The binder covers a helical face of a Chitinophagaceae response regulator and its neighbouring loops, where hydrophobic patches lie among histidines and acidic side chains. Structures and binding effects here are computed from modelled interfaces, not measured.

Target: MNPTKIYYVEDDRDDAELLTDAFAGVGYGITVFPNPVELFHALHADEFLPTLIILDINLPVMDGIEALHLLKVEPKFKRIPVALLSTTPASATGKVDERQLVFLKPTEYHEYEKIVTRLLSLSESEQPM

Starting antibody Fv: VH: QVQLLESGAELARPGASVKLSCKASGYNIKDYSTQWVRQRPGQGLEWIGAISLIIDKIRYSQKFKGKATLTADTSSSTASMQLSSLASEDSAVYYCARQDYRGAYWGQGTSVTVSS VL: DIQMTQSPSSLSASLGGKVTITCKANQDIRNILAWYQHKPGKGPRLLIYYASSLQSGISSRFSGSGSGRDYSFSISNLEPEDAATYYCLQQYSYPLTFGGGTKLEIK

In silico complex, binder last:
Amino acid sequence: MNPTKIYYVEDDRDDAELLTDAFAGVGYGITVFPNPVELFHALHADEFLPTLIILDINLPVMDGIEALHLLKVEPKFKRIPVALLSTTPASATGKVDERQLVFLKPTEYHEYEKIVTRLLSLSESEQPM
Amino acid sequence: QVQLLESGAELARPGASVKLSCKASGYNIKDYSTQWVRQRPGQGLEWIGAISLIIDKIRYSQKFKGKATLTADTSSSTASMQLSSLASEDSAVYYCARQDYRGAYWGQGTSVTVSS
Amino acid sequence: DIQMTQSPSSLSASLGGKVTITCKANQDIRNILAWYQHKPGKGPRLLIYYASSLQSGISSRFSGSGSGRDYSFSISNLEPEDAATYYCLQQYSYPLTFGGGTKLEIK
Repeated sequence: MNPTKIYYVEDDRDDAELLTDAFAGVGYGITVFPNPVELFHALHADEFLPTLIILDINLPVMDGIEALHLLKVEPKFKRIPVALLSTTPASATGKVDERQLVFLKPTEYHEYEKIVTRLLSLSESEQPM
Repeated sequence: QVQLLESGAELARPGASVKLSCKASGYNIKDYSTQWVRQRPGQGLEWIGAISLIIDKIRYSQKFKGKATLTADTSSSTASMQLSSLASEDSAVYYCARQDYRGAYWGQGTSVTVSS
Repeated sequence: DIQMTQSPSSLSASLGGKVTITCKANQDIRNILAWYQHKPGKGPRLLIYYASSLQSGISSRFSGSGSGRDYSFSISNLEPEDAATYYCLQQYSYPLTFGGGTKLEIK
């Protein structure tokens, strides 16, 4: 089993801190990028790829759906589990595979615990061969 | 090999419209944003707008709203820009480009000349 | 909108020399800045992306640096084919914006 390594793309500093704090509350660190360009720069430099990428949909210039699409067309990255976050999950309808997980961003901190549990299960679902 | 081939030079009269094309090869245009840029004689580069088929969004510089209309057709692998109500200040070389997080690919440019 | 102030607007330099061009943004653009070479009759040519990353196939004589709002671009060991106009482009936020350009002449 690969060590948990989680990347999160979020341009809003407060939202980034909320999710980071929620992961820290259950003993996990995550790496936050403010945009997809910095994410891809890190991915191409990585010796070991993340076990999960979390993308906010609403990002400037290249949004999270565009970033997801680029991840899926790259052979090196296409098997990395991806979760999308949105204040309006319906905005992804018809733009992503119906099986793509899209989470509602919580309005209250305590709801982040449920999302973190689900996100950790995605990070742990892929097994190395 | 990634290439963008732009349509040939255009000569137009004031008030007319022209449609410039940008044929992409070596990649699927639905996977990348296509950018449009122009250069007027003696001026620098100006960004016109971008089209993304992934998210069905078209963005324009404020200056070009109502002037430029961006479209794309995946079956012919062609992005297009229509320029309407042409005036002498629209005479320029127009470029298309593929946006990439690690680089960009550019067409050779299409010259548009508007003269009475 | 993000404004890019590019300096100088023109410069002249000798073969084998080195030149440096700067771009300053009016806000933090987090290294999402590219440097282009543009020659008449040709499309712009990407040299540097992400402030300092050399595009594939581009000579290491070209380099970029900087962060935040302040960015620099250098050409070392100047060759005759380096005569061109150079532009920075920020891609951090729409609308995308170019610097005013720097015309380089080789004497």

Numbering is sequential along each chain rather than following an antibody scheme. Each variant is made from the best design so far, the parent.

## Variant 1

According to the prediction, heavy-chain Y32R with light-chain Y50M binds far worse than the parent. The CDR-H1 tyrosine rests on target L70, and the CDR-L2 tyrosine on target V37, E38 and H41. Losing both rings plausibly costs packing, but no reliable pose emerges to confirm it.

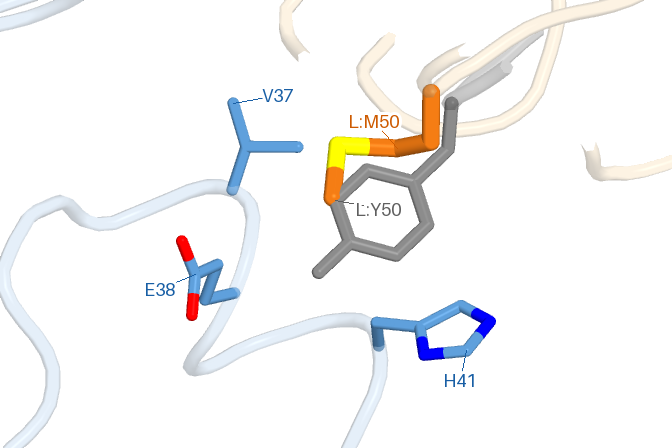
Light-chain Y50M near target V37, E38 and H41, with the old side chain gray, the new orange and target residues blue. The close-ups each come from a single predicted structure, whose polar contacts are dashed; the text goes by what most predictions agree on, which may be fewer bonds.

## Variant 2

Predicted binding with heavy-chain Y32W and Q99L surpasses the parent's. Tryptophan keeps the contact with target L70 and may cover it better. In CDR-H3, glutamine only grazes target V61, and leucine finds no lasting partner. Light-chain Y92 also replaces light-chain Y94 against target V61. Neither change can be credited alone, and both carry forward.

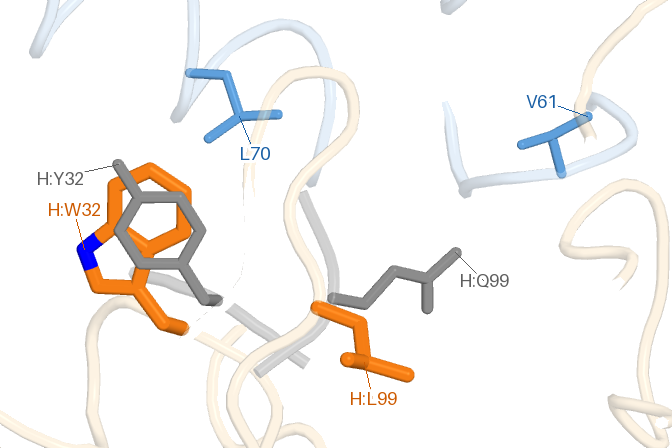
Heavy-chain Y32W and Q99L with target V61 and L70.

## Variant 3

Heavy-chain S52E and D56E, in CDR-H2, make predicted binding weaker. Serine's hydrogen bond to target E66 gives way to a carboxylate near target D63, a likely repulsion. D56E preserves the charge but loses the salt bridge to target K95.

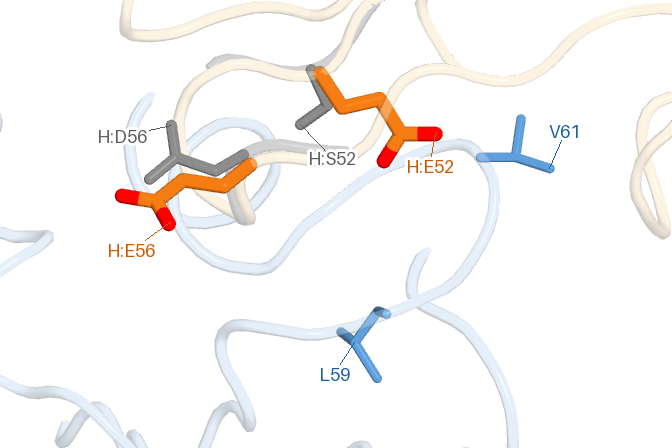
Heavy-chain S52E and D56E with target L59 and V61, the parent overlaid on the new pose.

## Variant 4

With light-chain I32N and Y92H, the parent becomes a much weaker predicted binder. The CDR-L1 isoleucine touches target V37 and V61, and the CDR-L3 tyrosine shares the latter. More polar side chains probably suit these valines poorly, though the variant cannot be placed reliably.

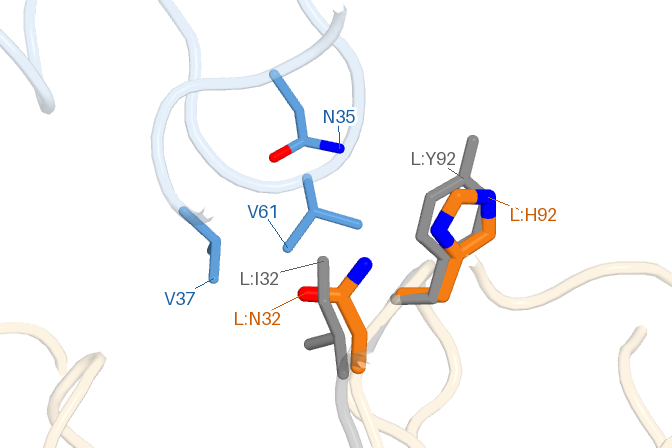
Light-chain I32N and Y92H with target N35, V37 and V61.

## Variant 5

Heavy-chain S52K with I55K is predicted to bind about as well as the parent, which stays. Heavy-chain K52 forms salt bridges with target D63 and E66, while heavy-chain K55 trades packing against target D63, I65 and E66 for a hydrogen bond to target N58. The pose shifts and sheds some contacts with target H69, perhaps cancelling the gains.

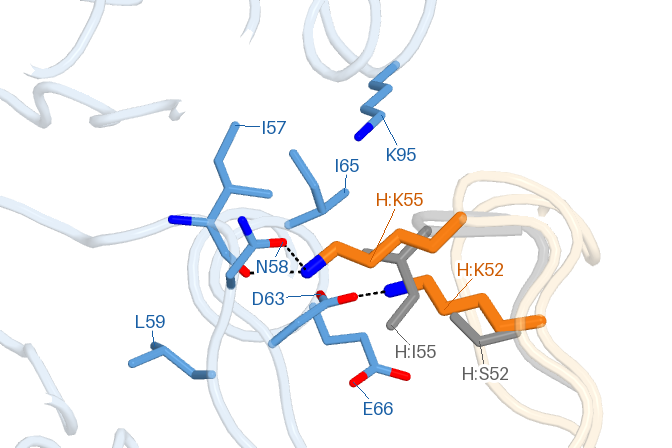
Heavy-chain I55K and S52K with target N58, D63, I65 and E66, the parent overlaid on the new pose.

## Variant 6

Modelled binding with heavy-chain S52R, I55P and R102Q plus light-chain Y50S trails far behind the parent's. The original residues engage both the patch around target E66 and the helix bearing target H41 and H44. Proline may distort CDR-H2, and serine offers little packing surface, but without a dependable pose the cause stays open.

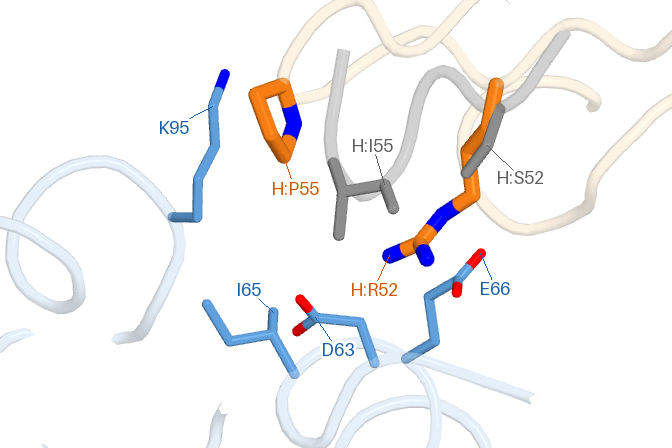
Heavy-chain S52R and I55P, overlaid on the parent's pose, with target D63, I65 and E66.

## Variant 7

Light-chain Y50I and Y94E weaken predicted binding. Isoleucine retains tyrosine's contacts with target V37 and H41. Glutamate loses a glancing touch on target V61, and light-chain Y92 also stops packing there, suggesting that charge is unwelcome beside this valine.

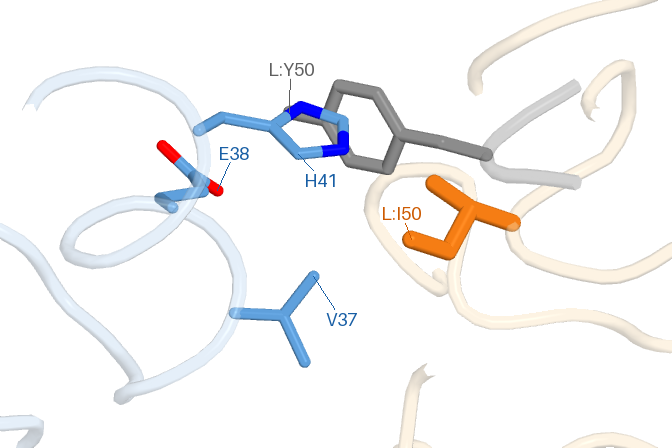
Light-chain Y50I with target V37, E38 and H41.

## Variant 8

The variant with heavy-chain D31T, S52N and I55A plus light-chain R30T is a far weaker predicted binder. In the parent, these positions provide hydrogen bonds to target H69 and E66, packing around target I65, and a salt bridge to target E38. Disturbing so much together may explain why no convincing pose appears.

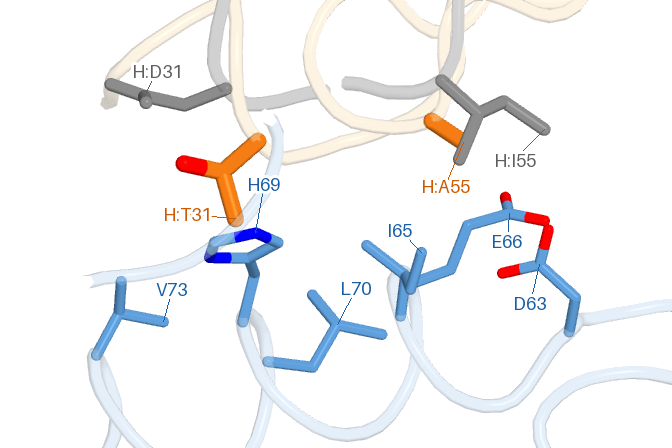
Heavy-chain I55A and D31T with target D63, I65, E66 and H69.

## Variant 9

According to the prediction, heavy-chain D31N with R102Y binds much worse than the parent. The CDR-H1 aspartate hydrogen-bonds to target H69, and the CDR-H3 arginine to target H44. Neutral replacements may partner these histidines less well, although their placement is uncertain.

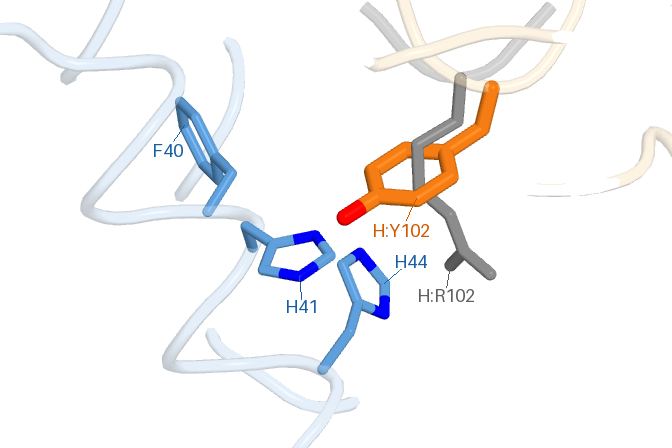
Heavy-chain R102Y, overlaid on the parent's pose, with target F40, H41 and H44.

## Variant 10

Computed binding with heavy-chain D56Y and light-chain Y50K falls far below the parent's. One change removes the acid paired with target K95, and the other swaps the ring against target V37 and H41 for a flexible cation. Either could hurt, and the new contacts are unresolved.

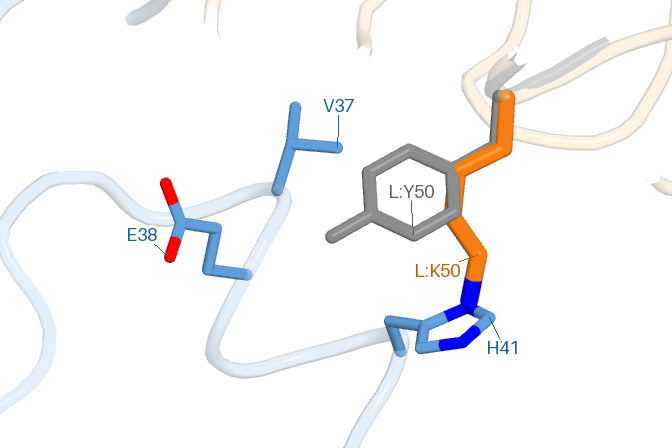
Light-chain Y50K, overlaid on the parent's pose, with target V37, E38 and H41.

## Variant 11

Heavy-chain D31S with light-chain R30Y, Y50D and Y92F makes expected binding much weaker. No trustworthy pose results, but charge is a suspect: target E38 loses its arginine partner while an aspartate arrives nearby. The side chains meeting target H69 and V61 change too.

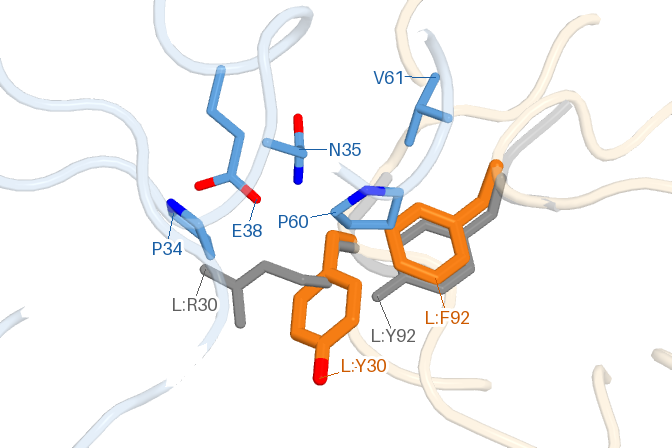
Light-chain R30Y and Y92F, overlaid on the parent's pose, with target P34, E38 and V61.

## Variant 12

With heavy-chain I54K and R102L, the parent becomes a weaker predicted binder. Isoleucine spans target I65, E66 and H69, whereas lysine keeps only the first and hydrogen-bonds to target K95. Leucine scarcely reaches target H44, and heavy-chain S52 loses its bond to target E66. The new bonds apparently do not compensate.

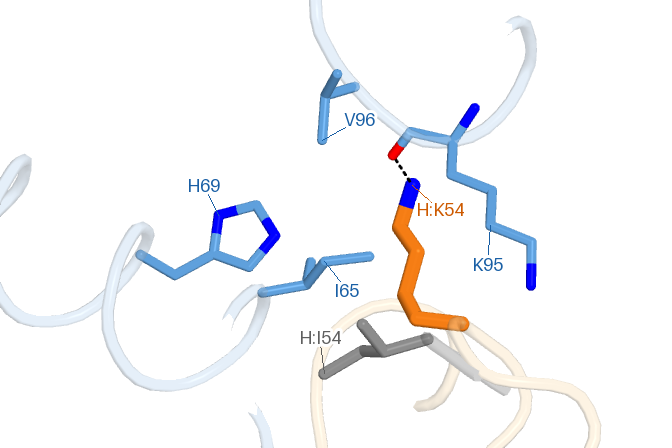
Heavy-chain I54K with target I65, H69 and K95, the parent overlaid on the new pose.

## Variant 13

Heavy-chain Y101L with light-chain Y92Q is predicted to bind far worse than the parent. The CDR-H3 tyrosine nestles among target V37, F40, H44 and L70, hydrogen-bonding to the histidine. Leucine lacks its reach and hydroxyl, and glutamine removes a ring from target V61. Both losses may matter, though the pose is unsettled.

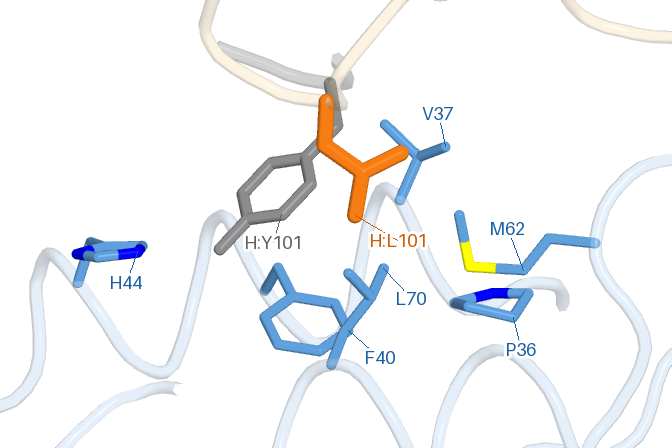
Heavy-chain Y101L with target V37, F40, H44 and L70.

## Variant 14

Predicted binding with heavy-chain I55A and light-chain Y94L exceeds the parent's. Leucine settles against target V61, which the tyrosine only brushes, taking over from light-chain Y92. Alanine keeps target E66 but releases target I65 and D63, possibly making room for the new salt bridge between heavy-chain K57 and target D63. I55A also appears in variant 8, so it is no guarantee by itself. Both changes carry forward.

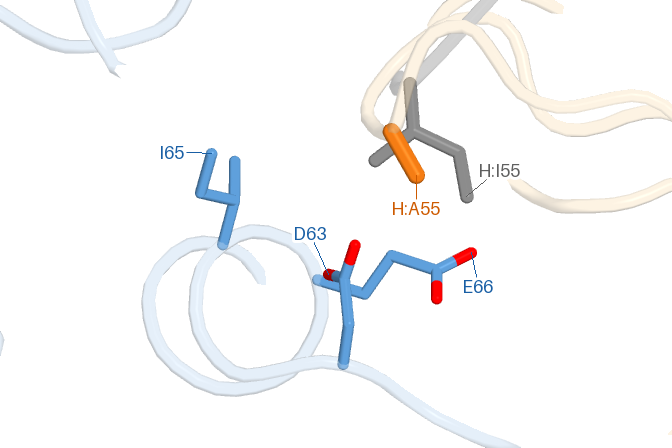
Heavy-chain I55A with target D63, I65 and E66.

## Variant 15

Heavy-chain A104L with light-chain Q91G, Y92L and S93A makes predicted binding stronger, and all are kept. Before and after, the CDR-H3 position has no lasting target contact, and the CDR-L3 positions only skim target V61 or N35. Heavy-chain D56 gains packing with target K95, but hydrogen bonds to target H44 and H69 disappear. The contacts do not explain this gain.

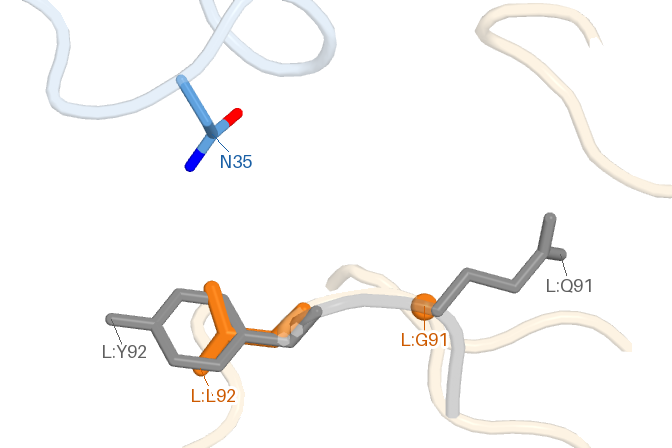
Light-chain Y92L and Q91G with target N35.

## What the predictions favor

The best design is variant 15, which inherits the changes of variants 2 and 14 and is predicted to bind far better than the start, with a confidently modelled interface.

Final design: VH: QVQLLESGAELARPGASVKLSCKASGYNIKDWSTQWVRQRPGQGLEWIGAISLIADKIRYSQKFKGKATLTADTSSSTASMQLSSLASEDSAVYYCARLDYRGLYWGQGTSVTVSS VL: DIQMTQSPSSLSASLGGKVTITCKANQDIRNILAWYQHKPGKGPRLLIYYASSLQSGISSRFSGSGSGRDYSFSISNLEPEDAATYYCLQGLALPLTFGGGTKLEIK

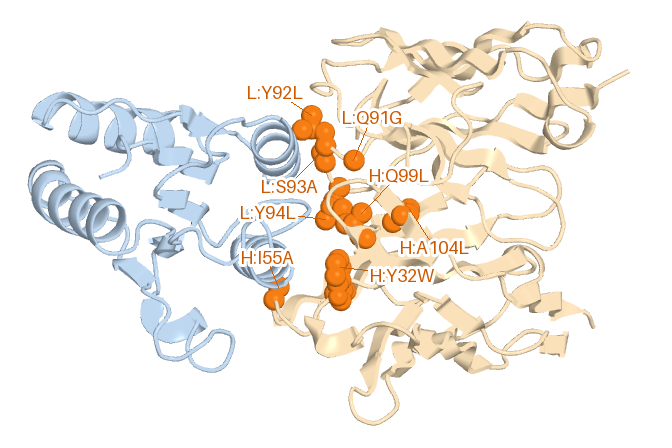
The final complex, with the target pale blue, the binder pale orange and side chains that differ from the start as orange spheres.

The predictions favor aromatics on the helices: heavy-chain Y101 against target V37, F40 and H44, light-chain Y50 against target V37, E38 and H41, and heavy-chain W32 on target L70. Aliphatic side chains complete the packing, with light-chain I32 on target V37, light-chain L94 on target V61, and heavy-chain I54 across target I65, E66 and H69. Alanine suffices at heavy-chain 55.

The target's acids are best met by complementary partners: light-chain R30 for target E38, heavy-chain K57 for target D63, and heavy-chain S52 for target E66. Heavy-chain D31 and D56 remain against target H69 and K95.

Since changes always come in groups, the warnings are inferences. The predictions disfavor adding acids near the target's acids, putting strongly polar side chains against its valines, and replacing the tyrosines at light-chain 50 or heavy-chain 101.